Client: My target is a Streptomyces peptidase, and the site mixes exposed hydrophobic side chains with many positive charges. How does a binder cover the greasy parts while satisfying the charged ones?

The target sequence is: MCGIAFLRMALWHRDGQAPSLFELLNGARHYGAYIRQGQEIKGLIYEPFVRYVRDTHALAGEVHPDLDLLGLGELLDAGRLVMASVSKEIRRPDRAPQRRGGHLVLAIGRSEDTIVLRNPSGHTPQARAAVMDMEQFEPFFSGRGISLNLRRTVERRPAKTEAARPVASQPTT

The starting minibinder, 68 residues long, is: NITYTFNGNRLTAEKRKNGKTFTLRLKLLPDGNMDETFTSDSTDPDEREDARDEFFRPIIRFLDYLDQ

Backbone model:
Amino acid sequence: MCGIAFLRMALWHRDGQAPSLFELLNGARHYGAYIRQGQEIKGLIYEPFVRYVRDTHALAGEVHPDLDLLGLGELLDAGRLVMASVSKEIRRPDRAPQRRGGHLVLAIGRSEDTIVLRNPSGHTPQARAAVMDMEQFEPFFSGRGISLNLRRTVERRPAKTEAARPVASQPTT
Amino acid sequence: NITYTFNGNRLTAEKRKNGKTFTLRLKLLPDGNMDETFTSDSTDPDEREDARDEFFRPIIRFLDYLDQ
């Protein structure tokens, strides 16, 4: 759900409205970003996700299978958002992690020594937009992610922004 | 493991972890919108977030069910 939630946030930011999380998940599912293997569901699968957002939402994305901190910084400096693969242990950044990946966070910017992360289900404004030292971030980062360019690649939407809210399934924690 | 109960236009998905229960209820509305309710007896924000992140699986299962 993290990847789809970040997609919705990106669309909302660009357009002032976004489809429901269910519509986005269903569209991504039909592209193969989530697939059913027996009783398991595999996802988010990055390449189908990038095709889905390009084709359906005119949102330019790129898969990065081997991204170091320098490369991540360059993407952020270029104004891209990065869905970065990290350990969920990053919620406790003062502890050494057991692994580097398995979950997604949205990197939205950086300074010289810091990275700014967005958490889709944070409980406070600070938790929803966290600033970390780059050194503190690195042990959690797997080197994989998806960059998104918020510039539309097709006709821009009408100027009047609908008062679109996230669907009724907004995080309630 | 998540326990799924499908009933018409509704899905209930329940997971137990560390003695706590996490429940997602989905209902397809007549207008085509989806009503979603998440409940738990856990007050730990991290536990609730983890469970909610995993509940994309119930939603995919429900979408597959509705396509039949």

Consultant: All structures and binding effects here are model predictions, so experiments might show otherwise. Initially, the binder's helix lays Phe56, Ile59 and Ile60 across a patch that includes target Phe22, Leu25, Tyr34 and Ile41, while two strands also reach Phe22. Acidic side chains along the helix pair with target Arg29, Arg36, Lys88, Arg91 and Arg92.

Client: Is the binder with Arg52→Tyr + Arg61→Tyr an upgrade or a downgrade?

Consultant: A predicted upgrade, and it becomes the running best. On the helix, Arg61 held a positive charge close to target Arg36. Tyr61 still rests against target Arg36 and Ile41, and adds a hydrogen bond to the backbone of target Gln39. Tyr52 reaches target Gly122, whereas Arg52 had no lasting partner. Relief of repulsion plausibly helps, though either replacement could contribute.

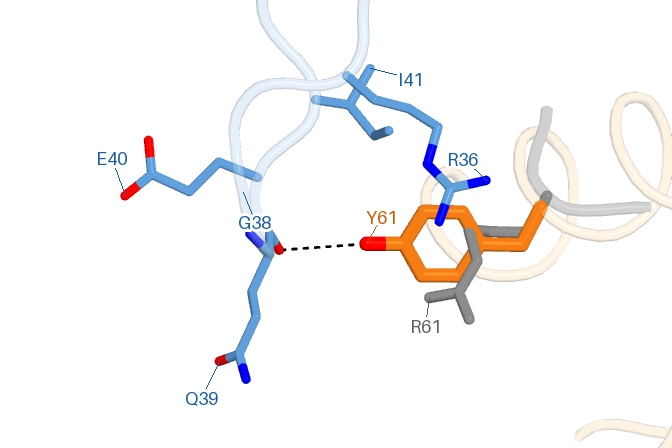
Arg61→Tyr, with the old side chain gray, the new one orange, and target residues including Arg36, Gln39 and Ile41 blue. The close-ups each come from a single predicted structure, whose polar contacts are dashed; the text goes by what most predictions agree on, which may be fewer bonds.

Client: Describe the change in predicted affinity from Asp35→Glu + Tyr61→Asp.

Consultant: Predicted affinity falls sharply, and no reliable bound arrangement emerges. Binder position 35, on the fourth strand, was not engaging the target. I suspect Asp61 more, since it gives up the ring that lay against target Arg36 and Ile41.

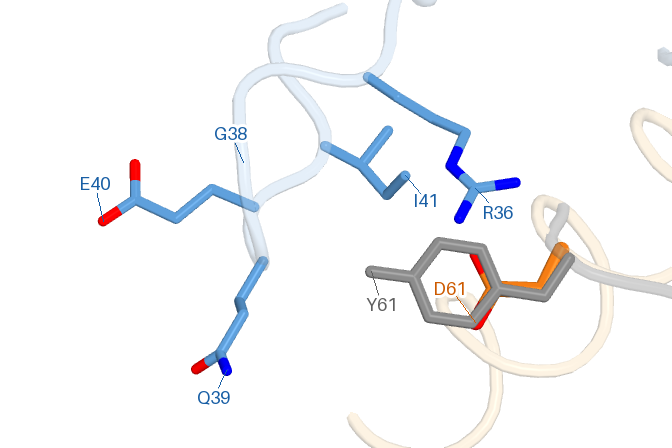
Tyr61→Asp, overlaid on the earlier design's pose beside target Arg36, Gln39 and Ile41.

Client: What is your best estimate: does Arg25→Ile + Leu26→Ala strengthen, weaken or preserve binding?

Consultant: Weakens, by this estimate. Both sit on the binder's third strand, where position 25 has no regular partner before or after. Leu26 touched target Phe22, which the shorter alanine fails to reach, and binder Tyr61 also loses target Ile41. Reduced hydrophobic coverage is the likely cost.

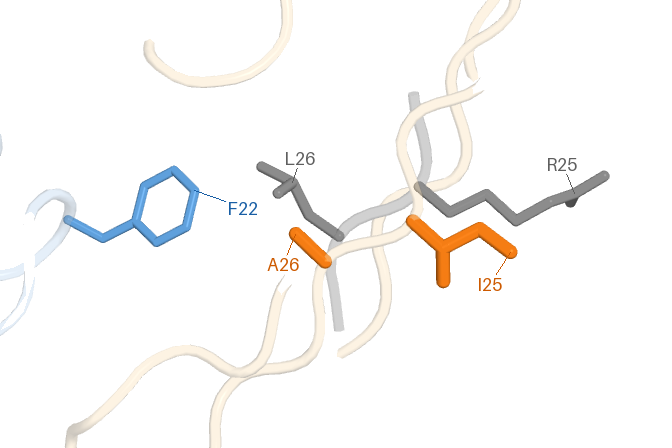
Arg25→Ile + Leu26→Ala, shown with target Phe22.

Client: True or false: with Thr12→Ser + Asp46→Tyr + Tyr61→Phe + Asp64→Glu, the design no longer binds as well as the running best.

Consultant: False; it is predicted to bind better, and all four carry forward. Phe61 gives up the hydrogen bond but lies against target Arg36, Gln39 and Ile41. Glu64 keeps the salt bridge to target Arg36 and leans against it, dropping the bridge to target Arg29, which now bonds to binder Leu63's backbone. Tyr46 loses the aspartate's contacts with target Arg91 and Arg92, while strand position 12 stays uninvolved. With such mixed changes, no single replacement earns the credit.

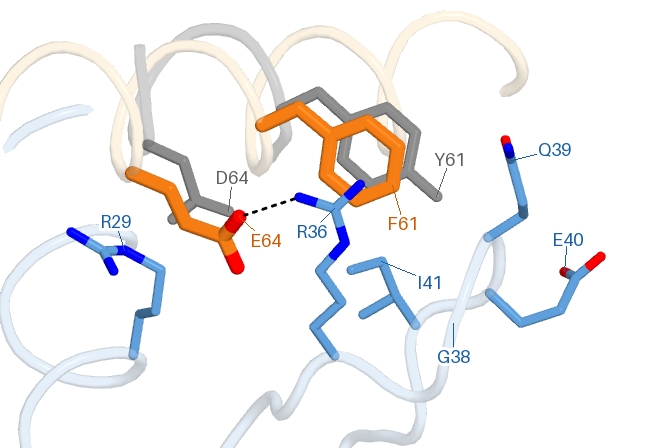
Tyr61→Phe + Asp64→Glu, with target Arg29, Arg36, Gln39 and Ile41.

Client: Does Glu49→Tyr + Phe56→Tyr make the association less stable?

Consultant: Yes, much less stable in the prediction, which cannot place the binder with confidence. On the helix, Glu49 hydrogen-bonded to target Ser121, and Phe56 nestled among target Met1, Leu25, Tyr34 and Ile41. A bulky ring may not fit the first spot, or a hydroxyl may be costly to bury in the second.

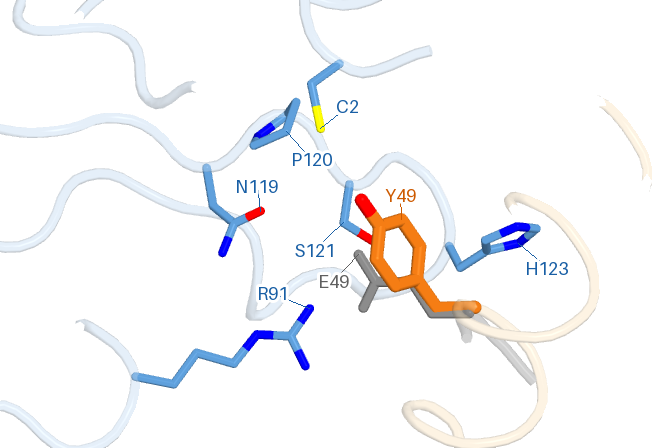
Glu49→Tyr, superimposed on the earlier design's pose near target Arg91, Ser121 and His123.

Client: Is Glu49→Arg + Phe61→Tyr an upgrade or a downgrade?

Consultant: A large predicted downgrade, and the binder shifts position. Arg49 loses the glutamate's contacts with target Ser121 and His123, while Tyr61 regains its bond to the backbone of target Gln39. Tyrosine served there in an earlier running best, so the likelier culprit is Arg49, a positive charge introduced near target Arg91.

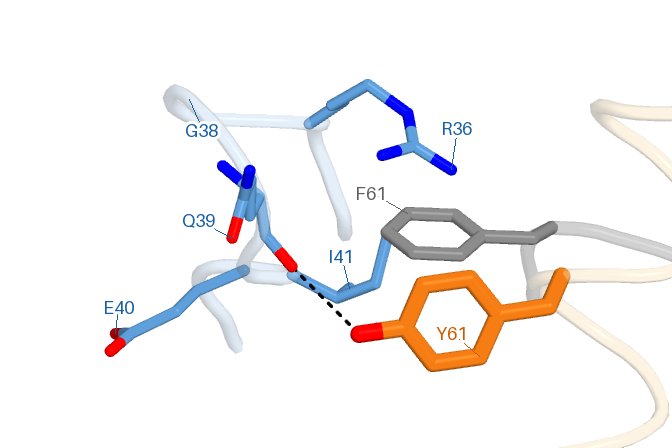
Phe61→Tyr beside target Arg36, Gln39 and Ile41.

Client: How does predicted affinity change with Met34→Ile + Arg48→Ala + Tyr65→His?

Consultant: Predicted affinity rises, making this the running best. On the fourth strand, Ile34 meets target Phe22 as methionine did, and helix positions 48 and 65 remain without steady partners. The gains appear elsewhere: binder Tyr46 settles against target Arg91, and binder Glu49 and Asp53 form salt bridges with target Arg91 and Lys88, respectively. The helix may seat better, but the contacts don't reveal which replacement is responsible.

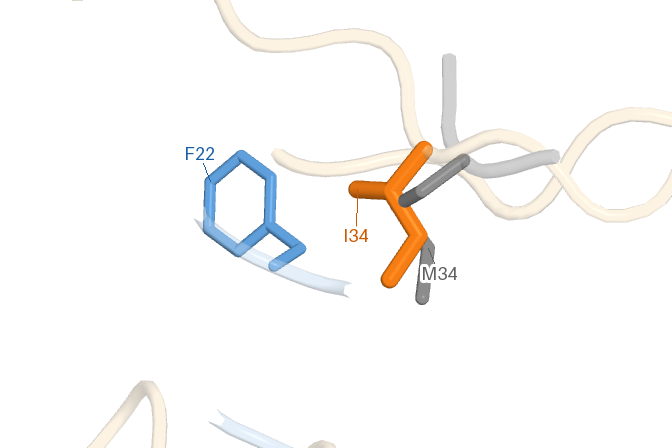
Met34→Ile next to target Phe22.

Client: Would you estimate that Tyr52→Phe + Leu63→Gln strengthens, weakens or preserves binding?

Consultant: Weakens it greatly, by this estimate. On the helix, Leu63 fitted against target Leu25, Asn26 and Arg29. Gln63 hydrogen-bonds to target Arg29 and the backbone of Phe22, but leaves Leu25. Phe52 contacts target Met1 and His123, where tyrosine only grazed the surface, and binder Asp53 loses its bridge to target Lys88. The polar contacts probably fail to repay the loss of leucine's hydrophobic fit, though Phe52 cannot be cleared.

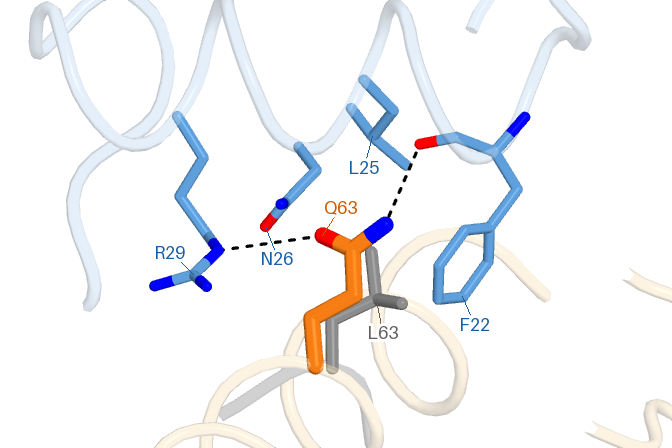
Leu63→Gln among target Phe22, Leu25, Asn26 and Arg29.

Client: True or false: with Glu49→Met + Asp50→Phe, binding falls short of the running best.

Consultant: True, it is expected to bind far less well, and no trustworthy placement is found. Both helix acids paired with target Arg91, and Asp50 also with target Lys88. Nonpolar side chains cannot make those salt bridges, which likely explains the drop.

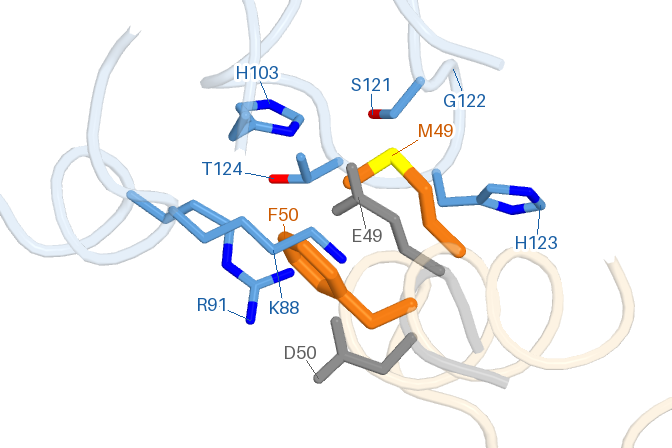
Glu49→Met + Asp50→Phe, laid over the earlier design's pose near target Lys88, Arg91 and Ser121.

Client: Does Arg57→Lys + Pro58→Tyr destabilize the association?

Consultant: No, the modelled association becomes more stable, and both replacements are kept. Lys57 preserves arginine's contact with target Ile41, adding a salt bridge to target Glu40 and a hydrogen bond to the backbone of Gln39. Binder position 58 has no steady partner either way, but removing a proline from a helix could also help by regularizing its backbone.

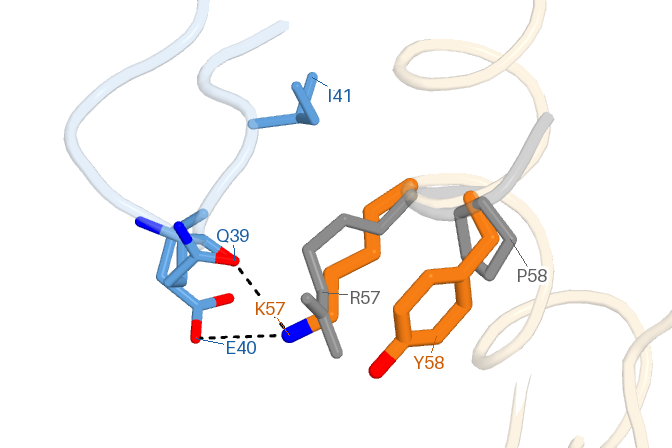
Arg57→Lys + Pro58→Tyr, with target Gln39, Glu40 and Ile41.

Client: Upgrade or downgrade for Asp35→Glu + Ser40→Thr?

Consultant: Neither; a predicted sideways move, so the running best stands. These conservative replacements on the fourth strand engage the target neither before nor after. That Glu35 is tolerated here supports blaming Asp61 for the earlier loss.

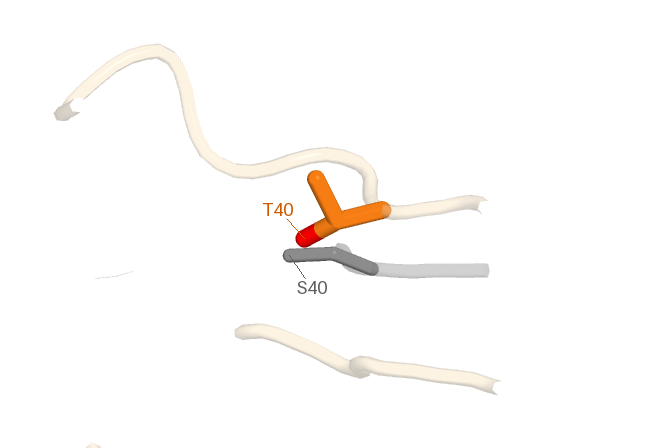
Ser40→Thr, with no target residue near enough to draw.

Client: Describe what Asn7→Lys + Lys27→Glu does to predicted affinity.

Consultant: Predicted affinity holds steady, and neither is adopted. These positions, on the first and third strands, make no lasting target contact in either form, although binder Ile60 picks up target Arg29. Their charges seem to matter little.

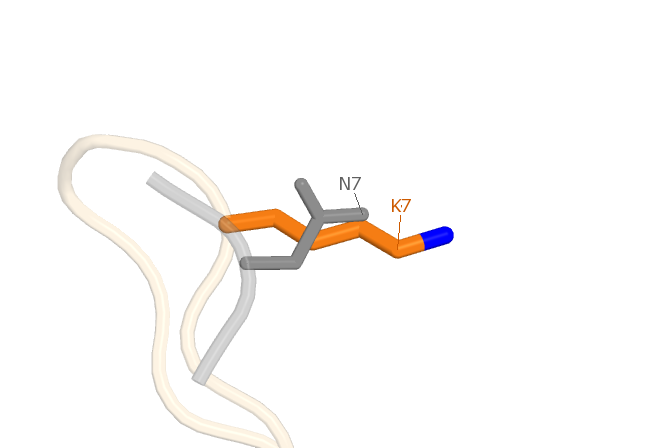
Asn7→Lys, with no target residue within drawing range.

Client: Your best estimate for Asn33→Val + Glu36→Gln + Tyr46→Asp + Lys57→Pro: is binding strengthened, weakened or preserved?

Consultant: Preserved, by this estimate, leaving the running best unchanged. On the fourth strand, position 33 stays uninvolved, while Gln36 keeps target Phe22 and adds a bond to the backbone of target Gly122. Asp46 forms salt bridges with target Arg91 and Arg128. However, Pro57 retains only target Ile41, losing lysine's polar links, and binder Phe61 loses its packing. Gains and losses may cancel.

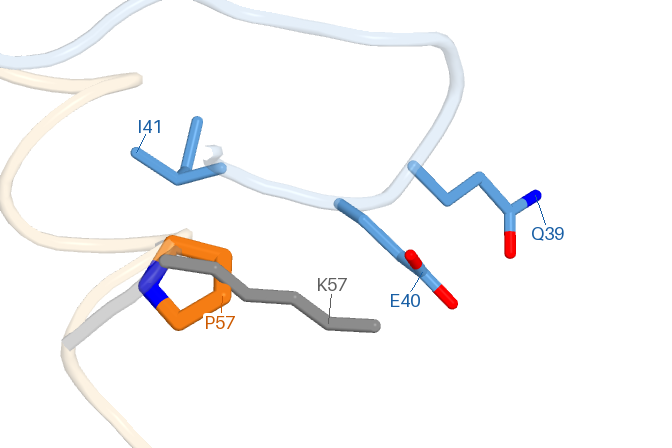
Lys57→Pro beside target Gln39, Glu40 and Ile41.

Client: True or false: Ile34→Glu + Tyr46→Ser + Lys57→Arg + Glu64→Ala binds less well than the running best.

Consultant: True; predicted binding is far poorer, with no dependable complex to inspect. Glu34 puts a charge where isoleucine covered target Phe22, Ala64 cannot bridge to target Arg36, and Ser46 removes the ring beside target Arg91. Arg57 was tolerated earlier, so I suspect the others more, without being able to separate them.

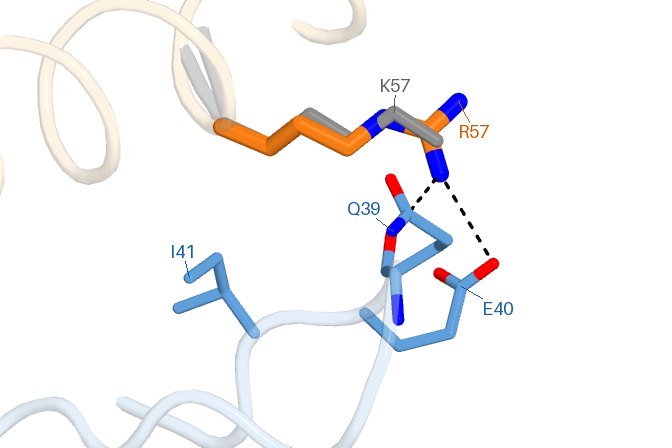
Lys57→Arg, shown with target Gln39, Glu40 and Ile41.

Client: Is the association less stable with Tyr46→His + Asp50→Glu?

Consultant: Yes, it is predicted to be less stable. His46 touches target Arg91 as tyrosine did, but Glu50 loses aspartate's salt bridges to target Lys88 and Arg91. Its charge is unchanged, which suggests that side-chain length matters at this point on the helix.

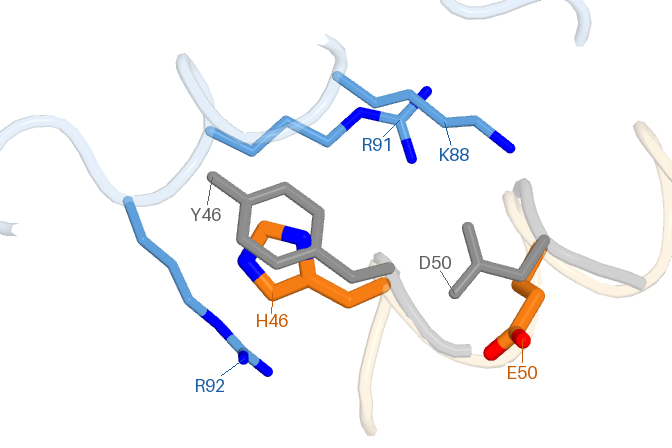
Tyr46→His + Asp50→Glu near target Lys88, Arg91 and Arg92.

Client: Is Ile34→Met + Asp50→Trp an upgrade or a downgrade?

Consultant: A predicted downgrade. Met34 still covers target Phe22, as in earlier designs. Trp50 merely brushes target Lys88 and forfeits the salt bridges there and at target Arg91. Losing the aspartate again looks costly, although the return to methionine may contribute.

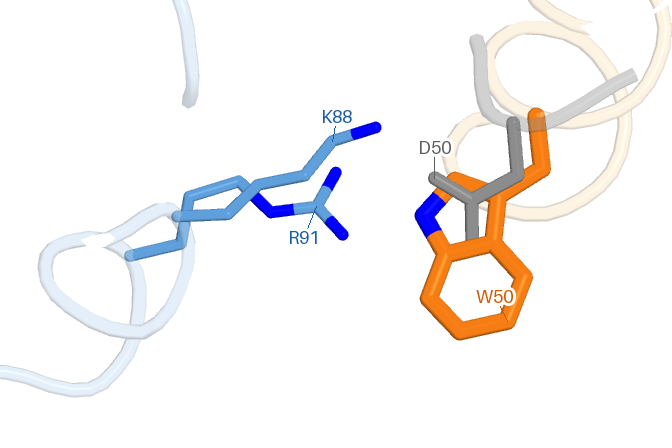
Asp50→Trp beside target Lys88 and Arg91.

Client: Which design comes out best overall?

Consultant: The one reached with Arg57→Lys + Pro58→Tyr, predicted to bind far better than the start. Altogether it carries Thr12→Ser + Met34→Ile + Asp46→Tyr + Arg48→Ala + Arg52→Tyr + Arg57→Lys + Pro58→Tyr + Arg61→Phe + Asp64→Glu + Tyr65→His, and its interface is modelled with confidence.

Its sequence is: NITYTFNGNRLSAEKRKNGKTFTLRLKLLPDGNIDETFTSDSTDPYEAEDAYDEFFKYIIFFLEHLDQ

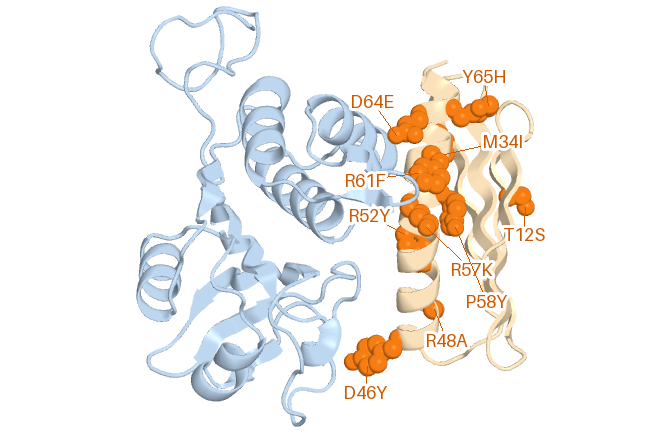
The whole final complex, with the target pale blue, the binder pale orange, and side chains that differ from the start as orange spheres.

Client: So what does this target want from a binder?

Consultant: The predictions favor a hydrophobic center flanked by well-placed acids. In the center, binder Leu26, Ile34 and Ile59 cover target Phe22, while binder Phe56, Ile60 and Leu63 gather around target Leu25. Toward one end of the helix, binder Glu49, Asp50 and Asp53 meet target Lys88 and Arg91, with aspartate apparently preferred at 50. At the other, binder Glu64 and Asp67 pair with target Arg36 and Arg29. The predictions also favor an aromatic ring at binder position 61, against target Arg36 and Ile41, and lysine at 57, near target Glu40.

They disfavor designs that remove the acids at binder positions 49 and 50, shrink Leu26, put charge at 34 or 61, or add polarity at 56 or 63. Because the replacements came in groups, each of these preferences remains an inference.